The target is a transcriptional regulator from Lachnospiraceae.

Target sequence: MSKIKKEYSCALLLANDLIGGKWKLRILWHISHGDNRFSLLTKAIPDISQKVLTTQLKELEQDGIIERTIINDNPPKTIIYDIAEEQSDLIEIVEKLCDYTKEYAKKKSIEVAD

Starting minibinder sequence: PSKLQQIKSLLKQFGNTPAPEDAPLKEILYVVINRFVRFAKENGNRPKVSSGRRLFGVLEKDIHLIKNPKLKSIAEQIRDLAKEIAQ

Backbone model:
Amino acid sequence: MSKIKKEYSCALLLANDLIGGKWKLRILWHISHGDNRFSLLTKAIPDISQKVLTTQLKELEQDGIIERTIINDNPPKTIIYDIAEEQSDLIEIVEKLCDYTKEYAKKKSIEVAD
Amino acid sequence: PSKLQQIKSLLKQFGNTPAPEDAPLKEILYVVINRFVRFAKENGNRPKVSSGRRLFGVLEKDIHLIKNPKLKSIAEQIRDLAKEIAQ
Repeated sequence: MSKIKKEYSCALLLANDLIGGKWKLRILWHISHGDNRFSLLTKAIPDISQKVLTTQLKELEQDGIIERTIINDNPPKTIIYDIAEEQSDLIEIVEKLCDYTKEYAKKKSIEVAD
Repeated sequence: PSKLQQIKSLLKQFGNTPAPEDAPLKEILYVVINRFVRFAKENGNRPKVSSGRRLFGVLEKDIHLIKNPKLKSIAEQIRDLAKEIAQ
């Protein structure tokens, strides 16, 4: 069930519900750079638990941000995640936010492993 | 031909190259490349930079896993075209 409401007093409250929290921006960035399977995402984000990753992916899919595709239905199933076509503008915003944050970190002498 | 037309042609060759040793990777890559082509067609035959970036990222991570040399060569050509789109 999506946590998206029928109305918001501010668009940034909607933005927080869509892509906020500790994990969703990192997941989206990695999917947009080719980490398109659960095993690749767990490797790319080693601090996320499998249960939390599953929940985050389900929410992103329910909100139309990513698409989940079953490639092979025979066990073990092969499942890939991809950015929904109409969300390419959102992904460019994520890239720009990442770039902005790297510049901020550089100016403040904050270490970013990149 | 345009980069999109070259990728479409290479995708046809990719699909037609028997490579059972590369299952399910061949199928994964086929779906990803085909989705890229479909999205570009829906965008007036103009692939978006973000779509190129995703395609490049997928291929760059997976190409070393391809066992069939013909399939690998086709994937490398698609990856290089995707890199040009991603800039």

All structures and binding effects here are computed rather than measured, so they may be mistaken.

## Trial 1: Position 62

Does changing the binder's Asp62 to Asn compromise binding?

Prediction: Yes, binding is compromised. Asp62, in helix 3, forms a salt bridge with target Arg37. Asn is similar in size and still hydrogen-bonds to that arginine, so the missing negative charge is a likely cause. Binder Lys48 and Arg53 also lose contacts. The starting design remains the incumbent, the best design so far.

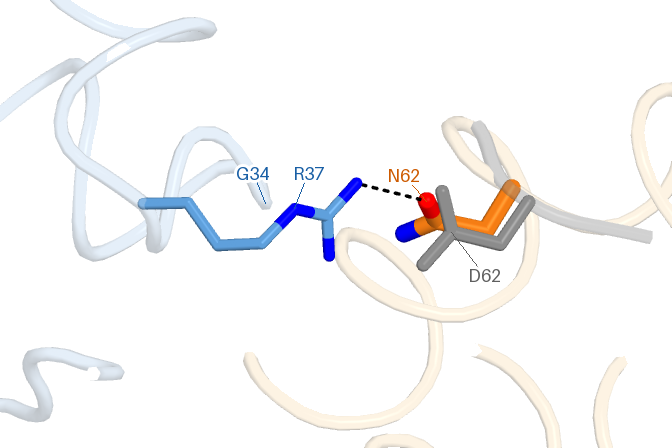
Asp62 to Asn, with the old side chain gray, the new one orange, and target Gly34 and Arg37 blue. Only one of the repeated predictions is pictured each time, with dashes for its possible hydrogen bonds; the text follows the consensus of the predictions, so the two can differ.

## Trial 2: Positions 28, 57 and 61

How would you characterise binding after Ile28 to Thr, Gly57 to Tyr and Lys61 to Tyr?

Prediction: Greatly impaired. In the incumbent, Ile28 of helix 2 rests against target Thr78 and Ile80. In helix 3, Gly57 grazes target His33 and Gly34, while Lys61 pairs with target Asp35. The variant cannot be placed reliably on the target, so its contacts are unknown, and no single substitution can be blamed.

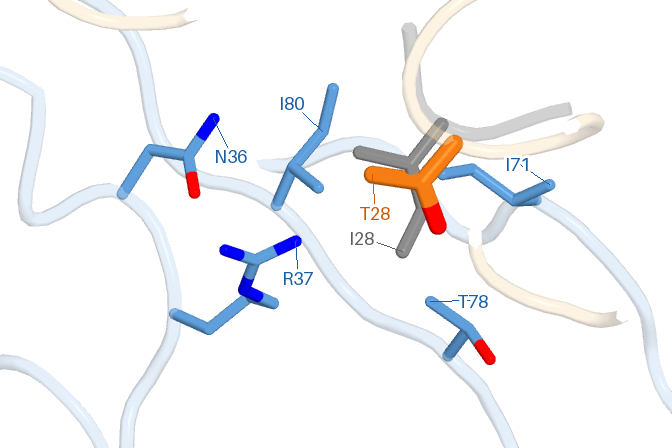
Ile28 to Thr, with target Asn36, Arg37, Ile71, Thr78 and Ile80.

## Trial 3: Position 57

Would you estimate that Gly57 to Ser improves, impairs or maintains binding?

Prediction: It likely maintains binding. Serine's short side chain leans on target His33, which glycine only brushes. Elsewhere, binder Arg35 trades a hydrogen bond to target Thr69 for one to the backbone of Ile83, and binder Glu27 and Lys48 lose contacts. The changes appear to balance, and Gly57 stays.

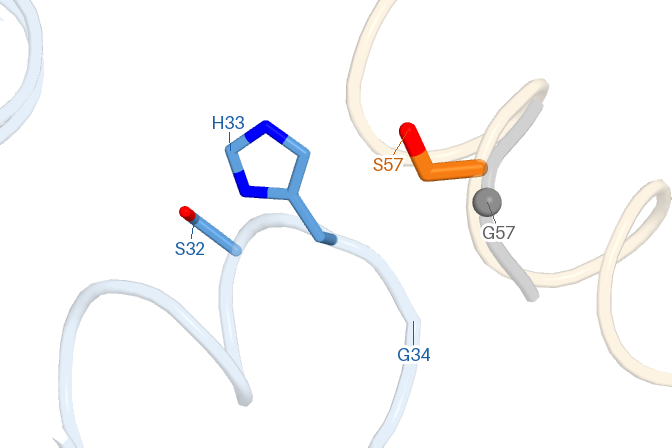
Gly57 to Ser, with target Ser32, His33 and Gly34.

## Trial 4: Position 27

What is the net effect on binding of changing the incumbent's Glu27 to Gln?

Prediction: Essentially no net effect. Glu27, in helix 2, lies against target Ile71. The neutral amide keeps this contact and adds a hydrogen bond to the Ile71 backbone. Such a bond may do little more than replace one to water. The substitution is not kept.

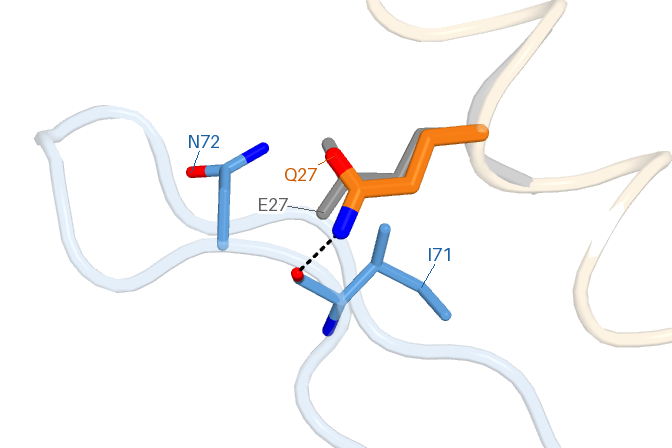
Glu27 to Gln, with target Ile71 and Asn72.

## Trial 5: Position 61

Would Lys61 to Asn help or hurt the interaction with the target?

Prediction: It helps. Lys61 lies across target Gly34 and Asp35, forming a salt bridge with the latter. Asn instead hydrogen-bonds to both Asp35 and the backbone of Gly34. A short amide may suit this target loop because it has less flexibility to lose than lysine. The Asn61 design becomes the incumbent.

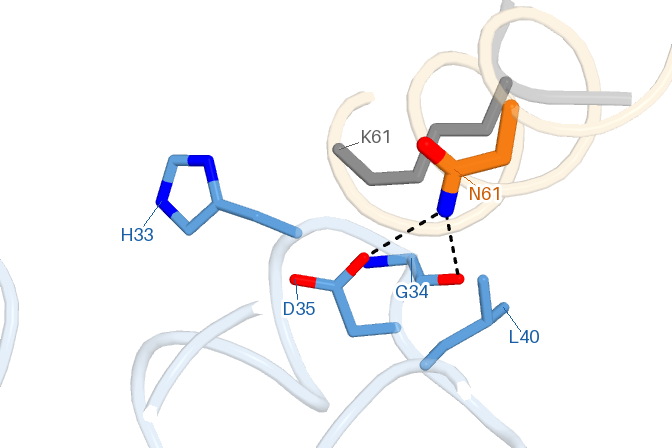
Lys61 to Asn, with target His33, Gly34, Asp35 and Leu40.

## Trial 6: Positions 32, 48 and 62

Do Val32 to Asn, Lys48 to Tyr and Asp62 to Ala together compromise binding?

Prediction: Yes, severely. The incumbent's Val32, in helix 2, only skims target Asn36 and Ile80. Its loop residue Lys48 hydrogen-bonds to target Ser88, and its Asp62 pairs with target Arg37. Alanine cannot make that salt bridge, which may contribute, but no dependable bound structure emerges and the three effects cannot be separated.

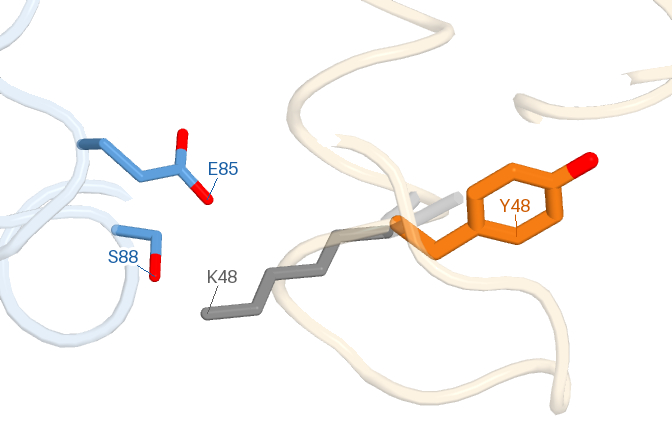
Lys48 to Tyr, with the variant laid onto the earlier design's pose beside target Glu85 and Ser88.

## Trial 7: Positions 27, 28 and 48

What is the binding outcome of Glu27 to Leu, Ile28 to Glu and Lys48 to Asp?

Prediction: Strongly impaired binding. Leu27 retains the contact with target Ile71. Glu28 still meets target Thr78 and gains a salt bridge with Arg37, but gives up isoleucine's contacts with target Ile71 and Ile80. Asp48 loses the hydrogen bond to target Ser88. Putting a charge beside a hydrophobic patch is plausibly costly, though this trial does not isolate it.

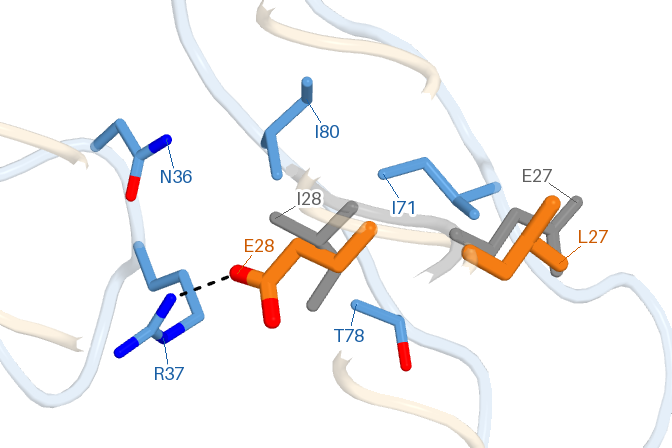
Ile28 to Glu and Glu27 to Leu, with target Asn36, Arg37, Ile71, Thr78 and Ile80.

## Trial 8: Position 53

Do you expect Arg53 to Ala to improve, impair or maintain binding?

Prediction: It likely impairs binding. Arg53 reaches from helix 3 along target His33 and Glu95 and forms a salt bridge with Glu92. Alanine leaves only a faint touch on target Ser32. This acidic patch seems to reward a long, positive side chain, and Arg53 stays.

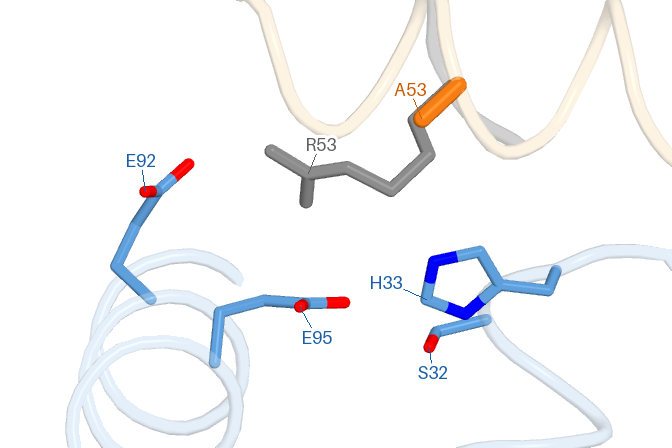
Arg53 to Ala, with target Ser32, His33, Glu92 and Glu95.

## Trial 9: Position 62

What is the net effect on binding of Asp62 to Glu?

Prediction: A large net loss. Glutamate preserves the salt bridge with target Arg37, while binder Ile28 shifts from target Ile80 to Arg37. These contacts do not readily explain so large a drop. Since Asn also fares worse, the position appears to need both aspartate's charge and its short reach.

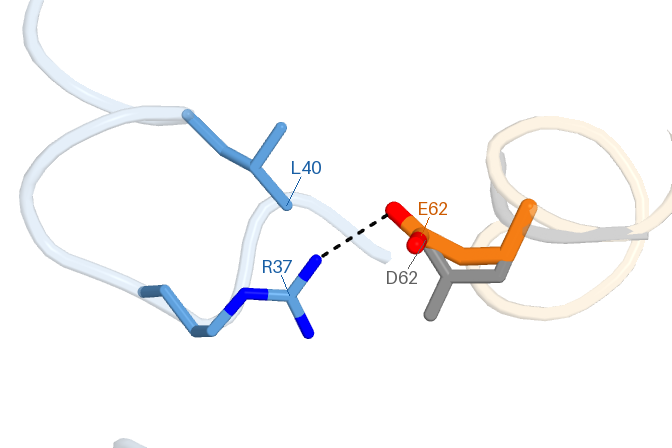
Asp62 to Glu, with target Arg37 and Leu40.

## Trial 10: Position 61

Would Asn61 to Asp help or hurt the interaction?

Prediction: It hurts badly. Asn61 hydrogen-bonds to target Asp35 and the Gly34 backbone. Aspartate has nearly the same shape, but it loses both bonds and sets a negative charge beside Asp35. Repulsion and the missing hydrogen-bond donor probably account for the loss.

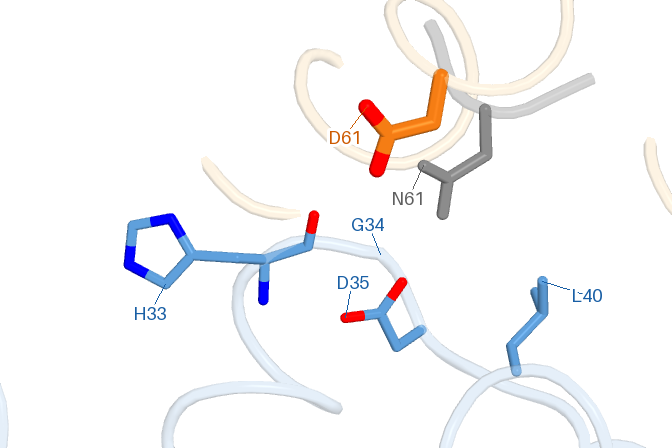
Asn61 to Asp, with target His33, Gly34, Asp35 and Leu40.

## Trial 11: Position 27

Does Glu27 to Ala compromise binding?

Prediction: No, binding is about intact. Alanine hardly reaches target Ile71, where glutamate makes a definite contact. With Gln also making little difference, this side chain seems to contribute little. The incumbent keeps Glu27.

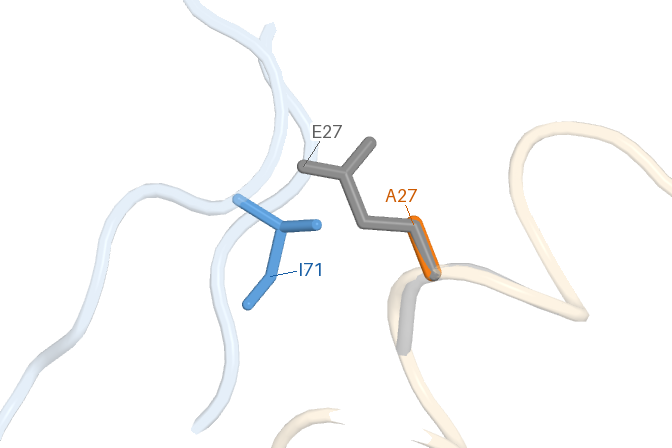
Glu27 to Ala, with target Ile71.

## Trial 12: Position 57

How would you characterise binding after Gly57 to Thr?

Prediction: Greatly impaired. Threonine presses against target His33, and binder Arg53 loses its own contact with that histidine. Hydrogen bonds to target Thr69 and Ser88 disappear, although other contacts form. Since serine is tolerated, threonine's extra methyl branch may be too bulky this close to the target.

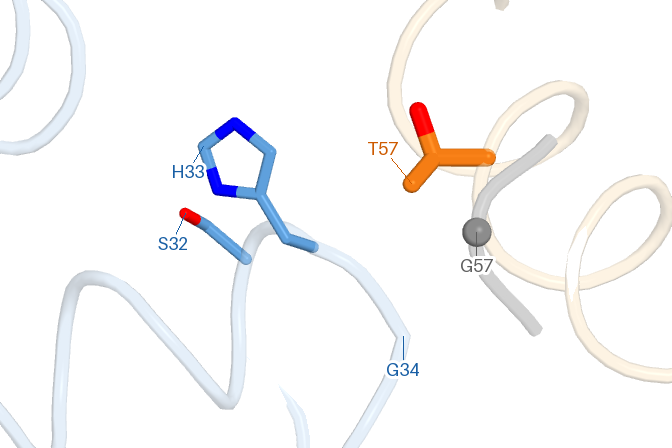
Gly57 to Thr, with target Ser32, His33 and Gly34.

## Trial 13: Position 57

Is Gly57 to Ala likely to improve, impair or maintain binding?

Prediction: It likely maintains binding. Alanine also meets target His33, and binder Arg35 and Ser51 gain contacts with acidic target residues. The same contacts are lost as with threonine, so those losses alone cannot explain threonine's result. The site seems to accept small, unbranched residues, but Ala offers no clear gain and Gly57 stays.

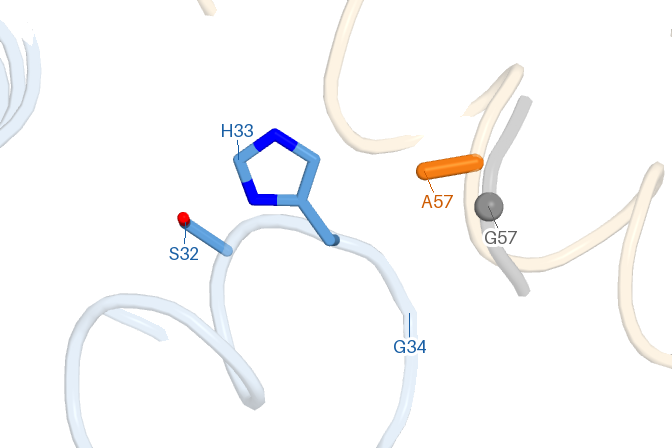
Gly57 to Ala, with target Ser32, His33 and Gly34.

## Trial 14: Position 54

What is the net effect on binding of changing the incumbent's Arg54 to Tyr?

Prediction: A net gain. Arg54, in helix 3, touches target Ser32 and Ile83 and forms a salt bridge with Asp82. Tyrosine gives up that bridge and settles among target Ile31, Ser32, Gly34, Asn36 and Asp82. It hydrogen-bonds to target Asn36 and the Tyr81 backbone, and its own backbone bonds to that of Ser32. The broad ring seems to fill this site better than a slender chain. Tyr54 joins Asn61 in the incumbent.

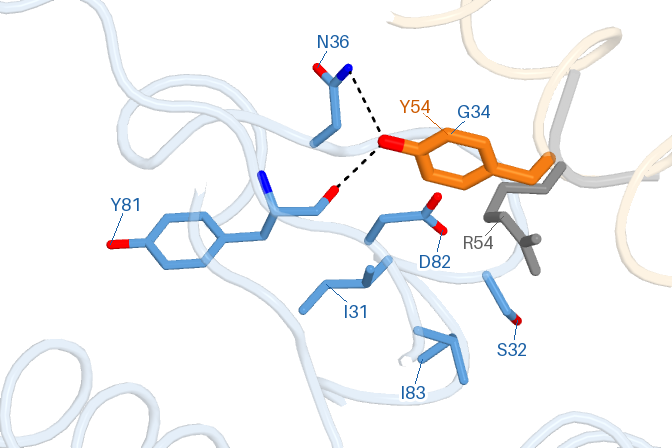
Arg54 to Tyr, with target Ile31, Ser32, Gly34, Asn36, Tyr81, Asp82 and Ile83.

## Trial 15: Positions 28, 39 and 42

Would Ile28 to Met, Phe39 to Arg and Glu42 to Arg together help or hurt the interaction?

Prediction: They help. All three lie in helix 2. Met28 keeps contact with target Ile71 and exchanges Thr78 for Ile80. Phe39 simply rests on target Glu85, whereas Arg39 adds salt bridges to target Glu67 and Asp82 and a hydrogen bond to the Ile83 backbone. Glu42 has no consistent partner, but Arg42 pairs with target Glu85.

A better charge match with this acidic surface is a plausible reason, although no one substitution can take the credit. All three pass into the incumbent.

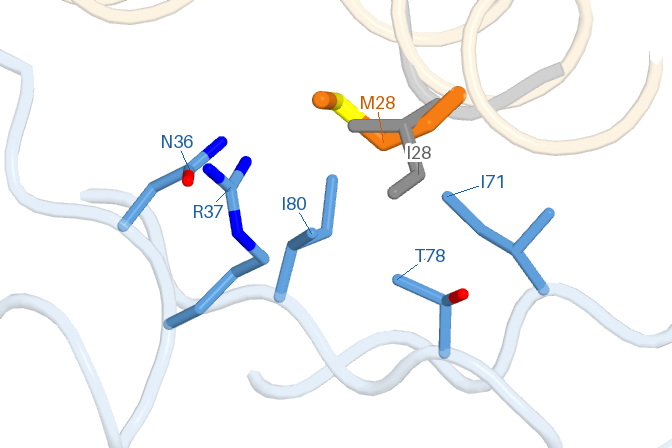
Ile28 to Met, with target Asn36, Arg37, Ile71, Thr78 and Ile80.

## Trial 16: Position 54

Does Tyr54 to Phe compromise binding?

Prediction: No, binding is essentially intact. Removing the hydroxyl costs the hydrogen bond to target Asn36 and the contacts with Tyr81. The remaining packing and the backbone bond to target Ser32 survive, suggesting that the ring supplies most of tyrosine's benefit. The incumbent keeps Tyr54.

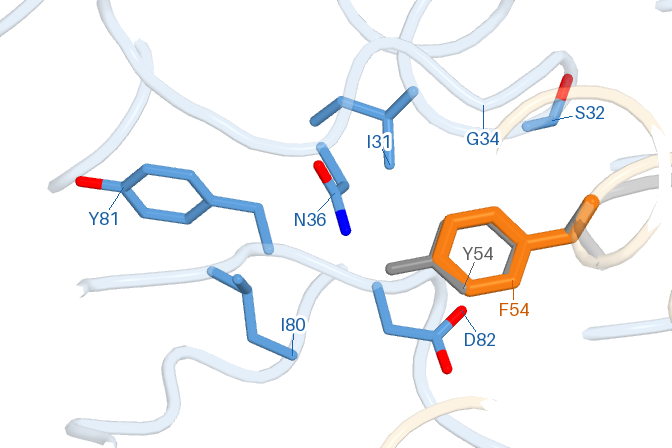
Tyr54 to Phe, with target Ile31, Ser32, Gly34, Asn36, Ile80, Tyr81 and Asp82.

## Trial 17: Positions 39, 53 and 54

What is the binding outcome of Arg39 to Phe, Arg53 to Lys and Tyr54 to Arg?

Prediction: Impaired binding. Phe39 keeps only the contact with target Glu85. Lys53, though still positive, loses the salt bridge to target Glu92 and merely brushes the surface. Of the ring's partners, Arg54 retains just target Ser32. Each position sheds contacts, so their shares of the loss are unknown. The incumbent stands.

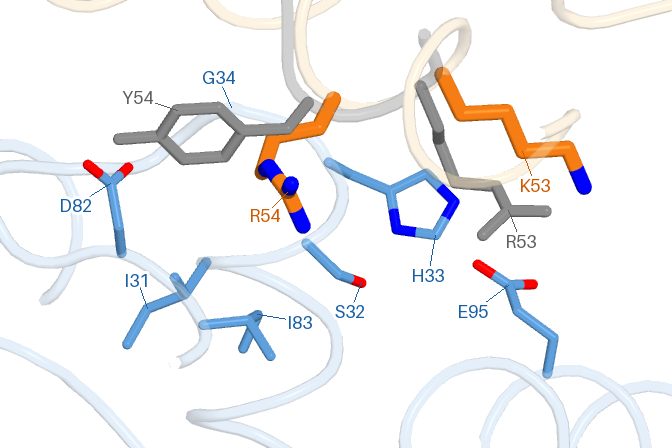
Tyr54 to Arg and Arg53 to Lys, with target Ile31, Ser32, His33, Gly34, Asp82, Ile83 and Glu95.

## What the predictions favor

The best design overall comes from trial 15 and is predicted to bind far better than the start, with a confidently modelled interface. It carries Ile28 to Met, Phe39 to Arg, Glu42 to Arg, Arg54 to Tyr and Lys61 to Asn.

Final sequence: PSKLQQIKSLLKQFGNTPAPEDAPLKEMLYVVINRFVRRAKRNGNRPKVSSGRYLFGVLENDIHLIKNPKLKSIAEQIRDLAKEIAQ

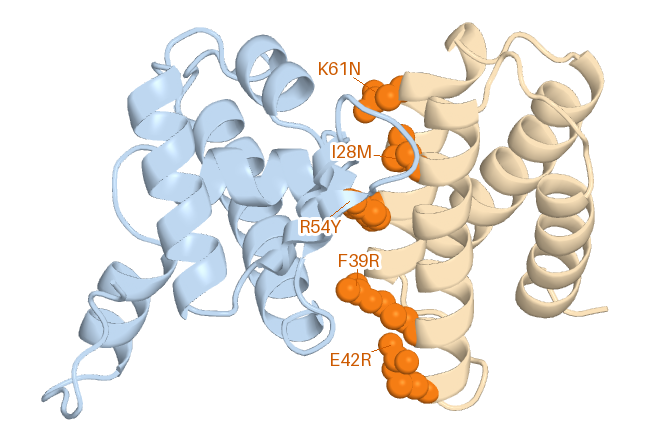
The final complex, with the target pale blue, the binder pale orange, and side chains that differ from the start as orange spheres.

On binder helix 3, the predictions favor an aromatic ring at 54, either Tyr or Phe, beside target Ile31, Ser32 and Asn36. They also favor Arg53 facing target Glu92, a neutral Asn61 for target Gly34 and Asp35, and a short, acidic Asp62 for target Arg37.

On helix 2, they favor a combination of hydrophobic Met28 against target Ile71 and Ile80 with arginines at 39 and 42 facing target Glu67, Asp82 and Glu85. Binder position 27 is permissive.

The predictions argue against branched or bulky residues at binder position 57, where Gly, Ala and Ser all fit. They also warn against trimming Arg53, placing an acid at 61 or possibly at 28, and altering either the length or the charge of Asp62.